# A nanobody against a Brix domain-containing protein

The target is a Brix domain-containing protein from Candidatus Micrarchaeota.

Target sequence: MYTTSRYASTETRELAKKMAKEKEEPYTARGKKTIDQLVDFARRKGEENITVVEEHEKKPTTFALIQIDELGRWKWKRG

Starting nanobody, numbered sequentially: EVQLVESGGGLVQPGGSLRLSCAASGYTSSFDRTGWYRQAPGKGREFVAAIFVLDITSYADSVKGRFTISRDNSKNTVYLQMNSLRAEDTAVYYCAALRISSSVSWYWGQGTQVTVSS

Computed backbone of the complex, before any changes:
């Protein structure tokens, strides 16, 4: 599942949507969602991972991964 | 085994140009993102440029308009064309690639030195 960092620029949001379409995965807007709310949403969709498009100075720069275990616990995987 | 091999670094005068290459070997699928970072002595690593799937590009403000990232998929190579080089561009330049699947796989090159000096 794809989303962005909070307060992401239009460019970053559009990249996240394009990535989701290319990977045939869901996209959700970040909005004011907490990480726990994103995880709950991802689990309802049957997703084990959340890919977050991150930015620097309003430009998309990289991806980070939230991994979700079978118990619904989560952790960041930034690489 | 995936390996990234950087080349094209060197010594150049201010206002000069260099083209860096990042060639991938052991490649079995497309990377989701390939990018360049740089590190000057005594400073932290700084984002320079990235190319994403669908050839979407992103640049740091400090290099925008001077540097161009591009990809040649037939050669599994990503390029950084650096024009109008300045002394502050002096750094070790690292290529980094990302593959996202059920996990995140990062691949880093060894770095190539770029020196801009009279």
């Amino acid at each position: 599942m794809y989303t962005t960092s909070r307060y992401a620029s239009t460019e970053t949001r559009e990249l996240a949507k394009k990535m989701a379409k290319e990977k045939e995965e869901p996209y959700t807007a970040r909005g004011k969602k907490t990480i726990d709310q994103l995880v709950d949403f991802a689990r309802r969709k049957g997703e084990e991972n959340i890919t977050v498009v991150e930015e620097h100075e309003k430009k998309p720069t990289t991806f980070a991964l939230i991994q979700i275990d079978e118990l619904g616990r989560w952790k960041w995987k930034r690489g | 085994e995936v390996q990234l091999v950087e080349s094209g670094g060197g010594l150049v005068q201010p206002g000069g140009s260099l083209r860096l290459s990042c060639a991938a070997s052991g490649y079995t699928s497309s990377f989701d993102r390939t990018g360049w970072y740089r590190q000057a002595p005594g400073k932290g690593r700084e984002f320079v440029a990235a190319i994403f799937v669908l050839d979407i590009t992103s640049y740091a403000d400090s290099v925008k308009g001077r540097f161009t990232i591009s990809r040649d998929n037939s050669k599994n190579t990503v390029y950084l064309q650096m024009n109008s080089l300045r002394a502050e561009d002096t750094a070790v330049y690292y290529c980094a690639a990302l593959r996202i699947s059920s996990s995140v796989s990062w691949y880093w090159g060894q770095g190539t030195q770029v020196t801009v000096s009279s």

All structures and changes in binding described here come from computation, not experiment.

## CDR2 beside the target's helical face

The first candidate makes I56->P in the nanobody's CDR2, where isoleucine rests against L15 in a target helix. This is expected to hurt, so the starting design remains the current lead. The complex can no longer be placed with confidence, which leaves the cause unclear.

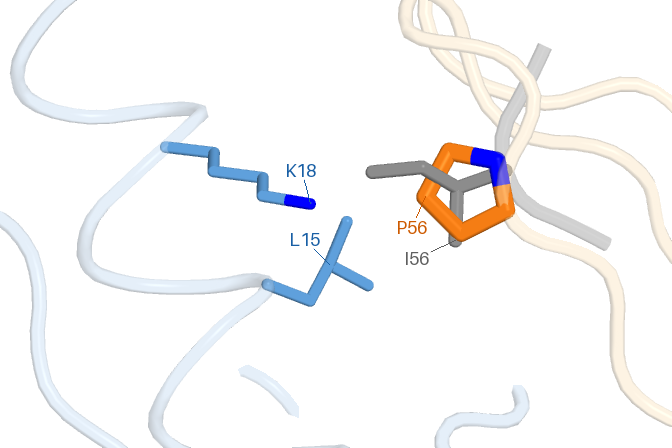
I56->P near target L15 and K18, with the old side chain gray, the new one orange and the target's residues blue. Throughout, dashed lines are the polar contacts of just the one model drawn; a bond that most other predictions lack is treated as absent in the text.

Next comes V53->N + S101->T. The valine lies against the target's M19, while the serine, in CDR3, only grazes its N49. The pair is expected to make little difference and is set aside. No reliable arrangement emerges to show what either new side chain does.

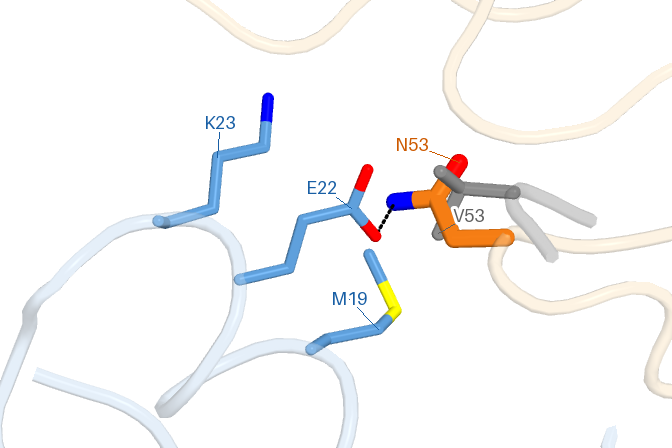
V53->N beside target M19, E22 and K23.

S58->N replaces a serine that touches the target's P60 and hydrogen-bonds to its backbone. Predicted binding stays about level, and the current lead stands. Asparagine keeps the hydrogen bond but gives up the packing, while the binder gains contacts at I100 and loses them at F47. These shifts may simply cancel.

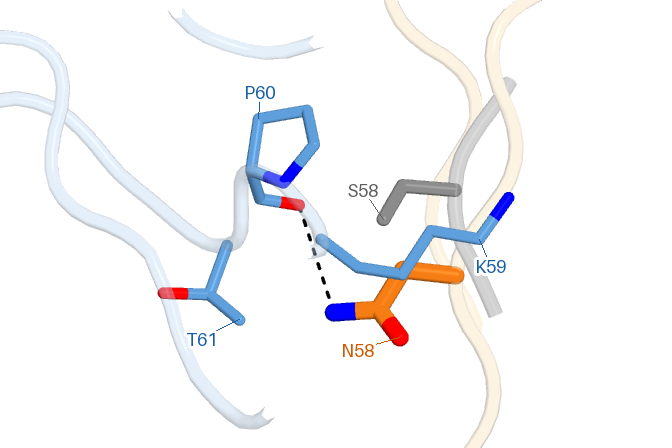
S58->N with target K59, P60 and T61.

V53->S puts a small polar group in place of the valine on target M19. It is expected neither to help nor to hurt, and is not kept. The modelled complex is again uncertain, but the result suggests that valine contributes little here.

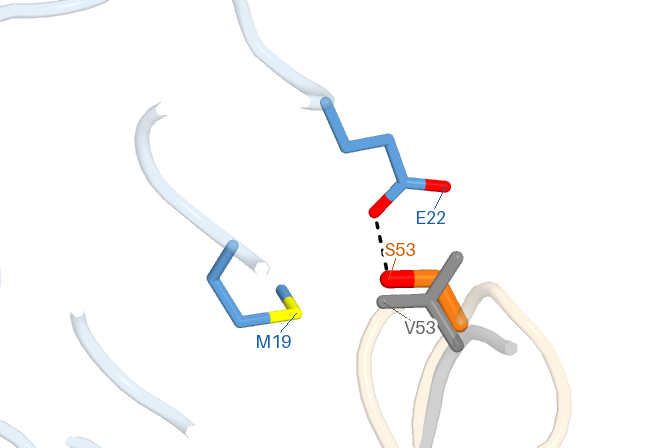
V53->S near target M19 and E22.

## The target's strands and the neighbouring helical face

S103->N + V104->I changes adjacent CDR3 residues at the target's L65, which the serine brushes and the valine packs against. Together they are expected to help, and this becomes the current lead. N103 hydrogen-bonds to target Q67, and I104 spreads across F63, L65 and K77. Longer side chains plausibly reach more of the strand surface, though the credit cannot be divided between them.

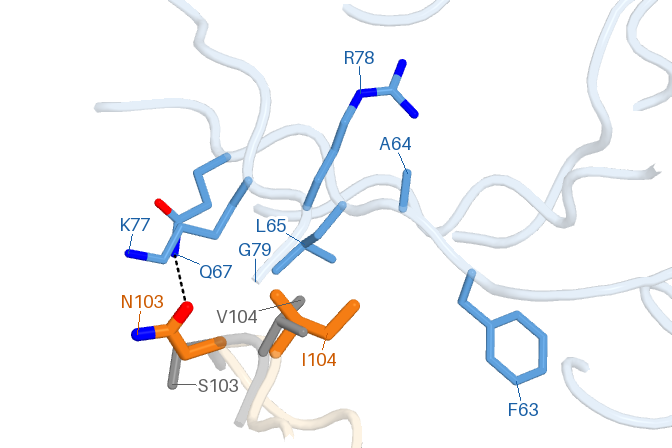
V104->I + S103->N among target F63, L65, Q67 and K77.

The following candidate, V53->F + L98->F, places aromatic rings where valine meets target M19 and leucine meets target F63. The prediction is that this hurts, and both replacements are dropped. Crowding is conceivable, but without a trustworthy model of the complex neither ring can be blamed.

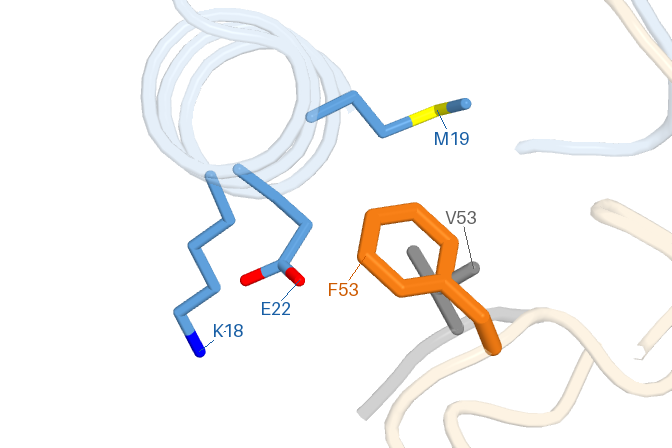
V53->F beside target K18, M19 and E22.

I56->P returns on the current lead, where the isoleucine touches both L15 and K18 of the target. This time no appreciable change is expected, and isoleucine stays. Proline holds on to L15 but loses K18, while the binder's framework K64 finds a salt bridge with target E57. The effect of proline seems to depend on the rest of the design.

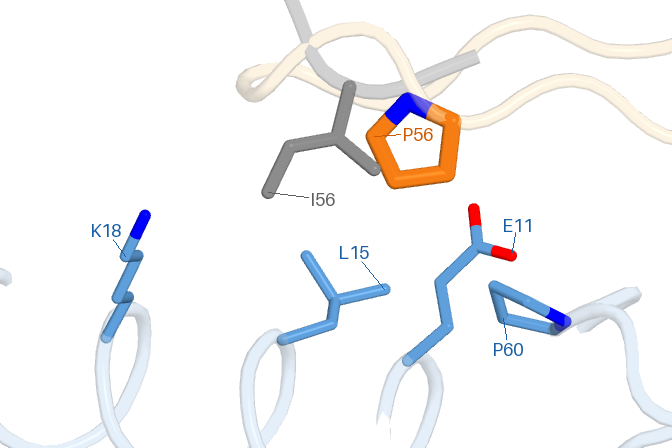
I56->P with target E11, L15, K18 and P60.

I104->F enlarges the CDR3 residue lying over target F63, L65 and K77. This replacement is expected to help and is carried forward. The ring keeps those partners and adds A64, R78 and G79, although the binder's W106 loses its hydrogen bond to the R78 backbone. Broader coverage of this largely nonpolar patch is the likely benefit.

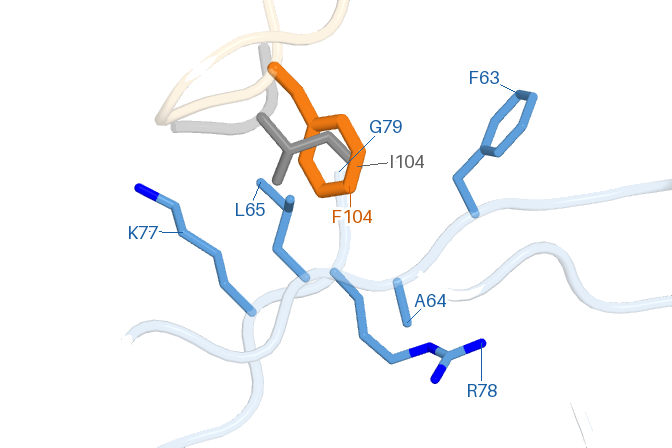
I104->F against target F63, A64, L65, K77, R78 and G79.

I100->V trims a residue that packs against target T51, F63 and L65 and hydrogen-bonds through its backbone to K23. The expected effect is negligible, so the current lead is unchanged. Valine loses only T51, which suggests that this contact is dispensable.

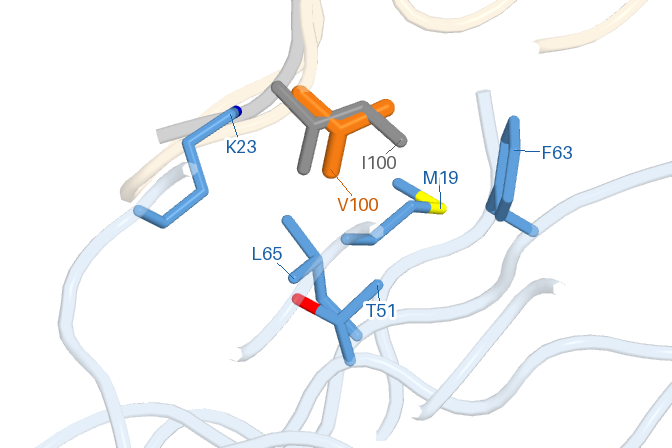
I100->V among target K23, T51, F63 and L65.

Next door, S101->L replaces a serine that now just skims target L65. Leucine is expected to hurt and is discarded. It finds no lasting partner on the target, and the binder's D32 and I56 lose contact with target M19 and E11, respectively. A large greasy group left unburied may disturb the loop, whereas the smaller threonine appeared tolerable earlier.

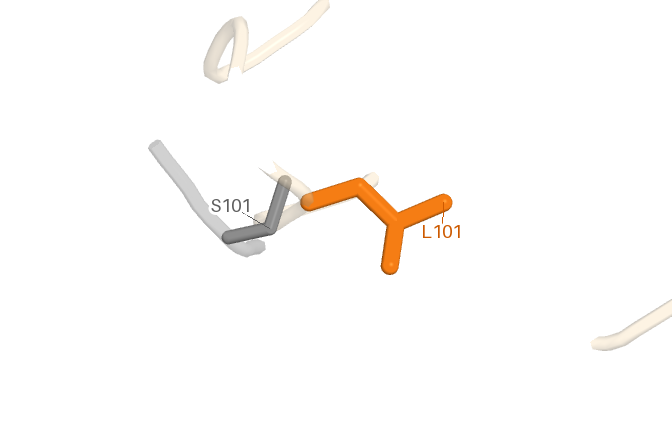
S101->L, with no target residue near enough to be drawn.

## CDR1 and the surface around target F63

In CDR1, D32->V replaces an aspartate that touches target M19 and forms a salt bridge with K23. The replacement is expected to hurt, so aspartate is retained. Valine packs against M19 and F63 but cannot pair with the lysine. The extra nonpolar contact apparently fails to repay the lost charge interaction.

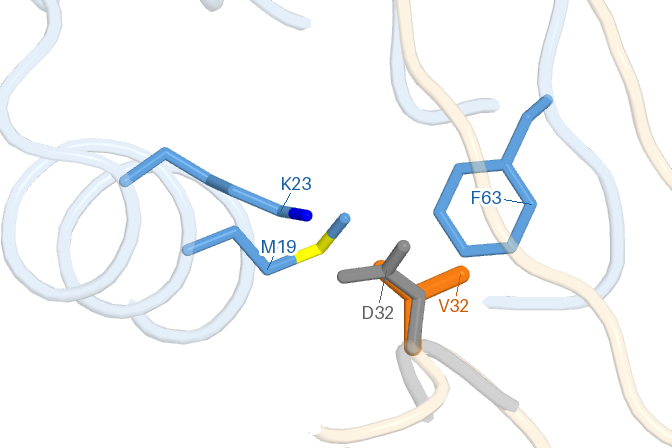
D32->V with target M19, K23 and F63.

F52->I alters a CDR2 ring that spans the target's helical L15 and its strand residues P60, T61 and F63. Little change is predicted, and phenylalanine stays. Isoleucine reaches only P60 and F63, but the binder's L54 takes up contact with L15, perhaps compensating for the smaller side chain.

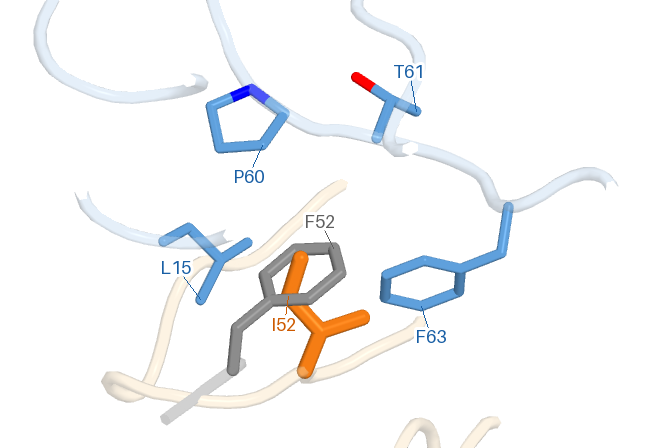
F52->I among target L15, P60, T61 and F63.

R33->Q + F104->I + W106->T involves both CDR1 and CDR3. The arginine leans on target F63, the phenylalanine covers the patch from F63 and L65 to G79, and the tryptophan scarcely reaches G79. The combination is expected to help and takes over as the current lead.

Q33 keeps the F63 contact and hydrogen-bonds to the target's T61 backbone, while T106 settles against G79. I104 retains F63, A64, L65 and G79 but lets go of K77 and R78. Shedding a positive charge may suit this lysine-rich target, though no replacement is isolated. In particular, the result does not show that isoleucine is preferable to phenylalanine at 104.

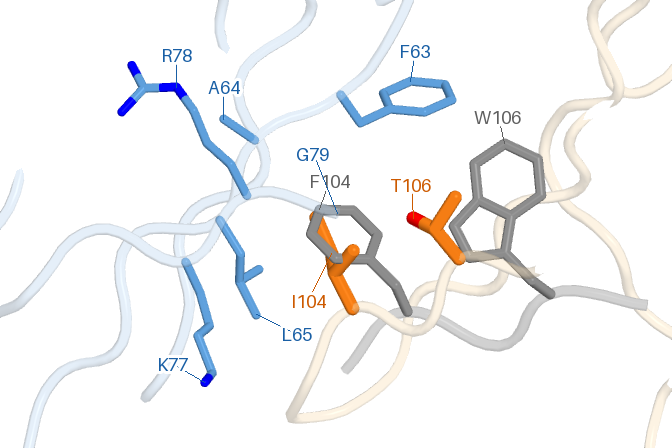
F104->I + W106->T beside target F63, L65, K77, R78 and G79.

F52->Y + S102->F + T106->L makes each of its positions bulkier. F52 spans target L15, P60, T61 and F63, S102 hydrogen-bonds through its backbone to Q67, and T106 sits on G79. This set is expected to hurt badly, and none of it is kept.

Y52 gains a hydrogen bond to the target's P60 backbone but stops packing on P60 and T61. F102 adds a backbone hydrogen bond to N49, and L106 all but leaves G79. Poorer packing may outweigh the new bonds, although these contacts hardly explain so large a drop.

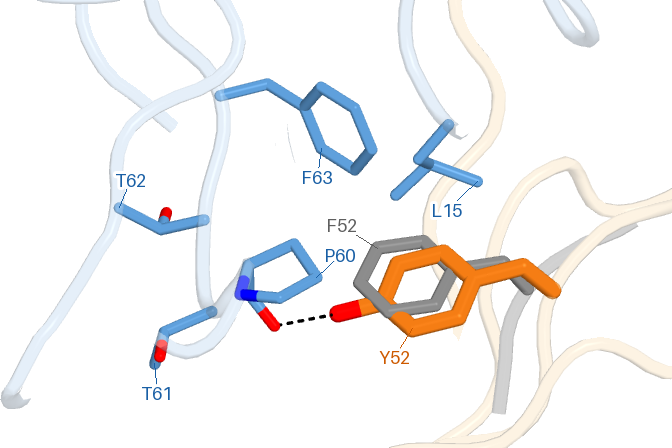
F52->Y with target L15, P60, T61 and F63.

## CDR2 and CDR3 across helix and strand

F52->Y + I56->T + N103->H revisits the ring between target L15 and F63, along with the isoleucine on L15 and the asparagine now resting on K77. These replacements are expected to hurt, leaving the current lead in place.

T56 keeps L15 and hydrogen-bonds to target K18, and H103 stays on K77. Y52 again trades packing for a bond to the P60 backbone, while the binder's S58 loses its own bond there. Tyrosine appears in both of these unfavorable candidates and may compete with S58, but it is never tested alone.

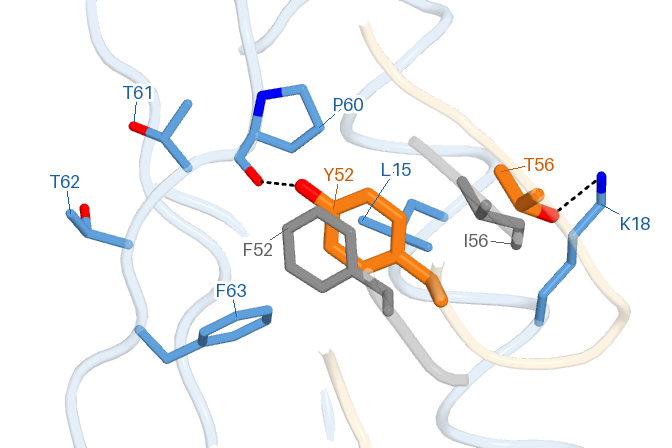
F52->Y + I56->T near target L15, K18, P60, T61 and F63.

V53->L lengthens the side chain facing target M19. Leucine is expected to help, and it joins the current lead. It still packs on M19, while the binder's I104 regains target K77 and R78. Since small polar residues changed little and phenylalanine came in an unfavorable pair, leucine may offer useful reach without excess bulk. The local contacts alone do not show why.

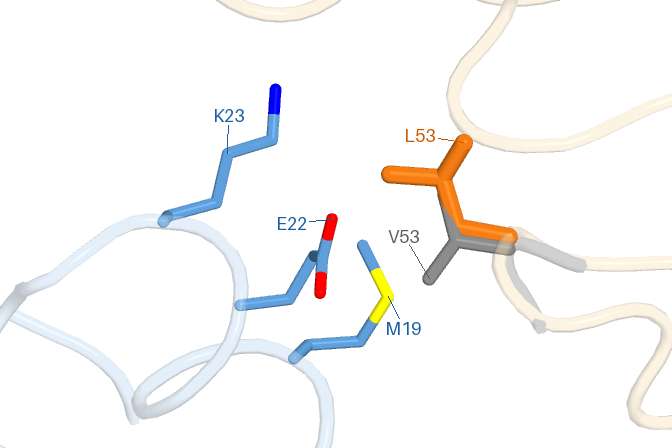
V53->L beside target M19, E22 and K23.

L54->V + I56->T + L98->E replaces a leucine at the fringe of target E22, an isoleucine on L15 and K18, and a CDR3 leucine on F63. The combination is expected to help and is adopted.

V54 nestles against target K18, M19 and E22, and T56 keeps L15. E98 packs against T62 and hydrogen-bonds both to it and to the F63 backbone. A closer fit on the helix and polar partners for the strand could each contribute, but their shares are unknown.

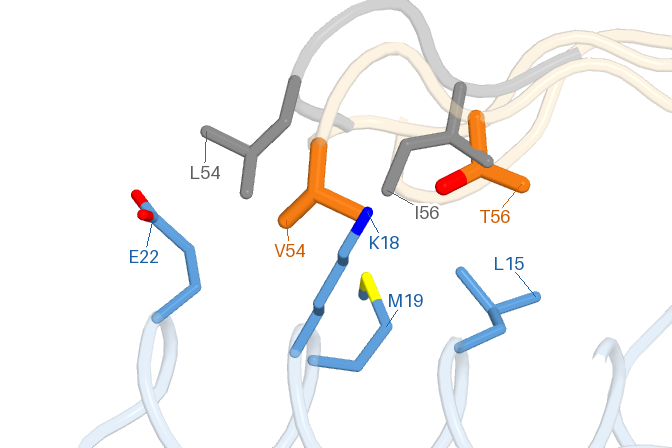
L54->V + I56->T against target L15, K18, M19 and E22.

## The resulting interface

That last candidate is the best overall. It is predicted to bind far better than the starting nanobody, with a confidently modelled interface, and carries R33->Q + V53->L + L54->V + I56->T + L98->E + S103->N + V104->I + W106->T.

Final sequence: EVQLVESGGGLVQPGGSLRLSCAASGYTSSFDQTGWYRQAPGKGREFVAAIFLVDTTSYADSVKGRFTISRDNSKNTVYLQMNSLRAEDTAVYYCAAERISSNISTYWGQGTQVTVSS

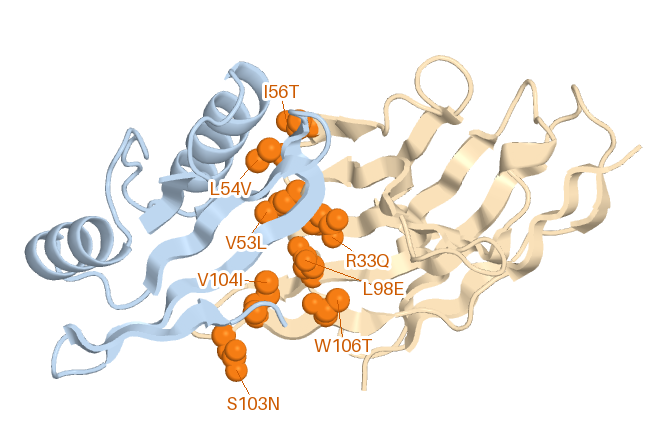
The final complex, with the target pale blue, the binder pale orange and side chains that differ from the start as orange spheres.

The predictions favor nonpolar cover over the target's F63 and the neighbouring helical L15 and M19. Binder position 52 bridges helix and strand with phenylalanine, though isoleucine is tolerated. Leucine is favored at 53, with valine at 54 fitting beside it. In CDR3, isoleucine or valine serves at 100, and isoleucine or phenylalanine at 104 covers the surface toward target K77 and G79.

Around that core, the predictions favor well-placed polar groups. The binder's aspartate at 32 pairs with target K23, while Q33, S58 and E98 hydrogen-bond to the backbone of target T61, P60 and F63, respectively. The support for Q33 and E98, as for V54, T56, N103 and T106, comes only from combined replacements.

The clearest things to avoid are giving up the charge at binder position 32 and placing a large hydrophobic side chain at 101, where it finds nothing to hold. Proline at 56 brings no predicted benefit. Tyrosine at 52 and phenylalanine at 53, 98 or 102 also deserve caution, although each appears only alongside other replacements.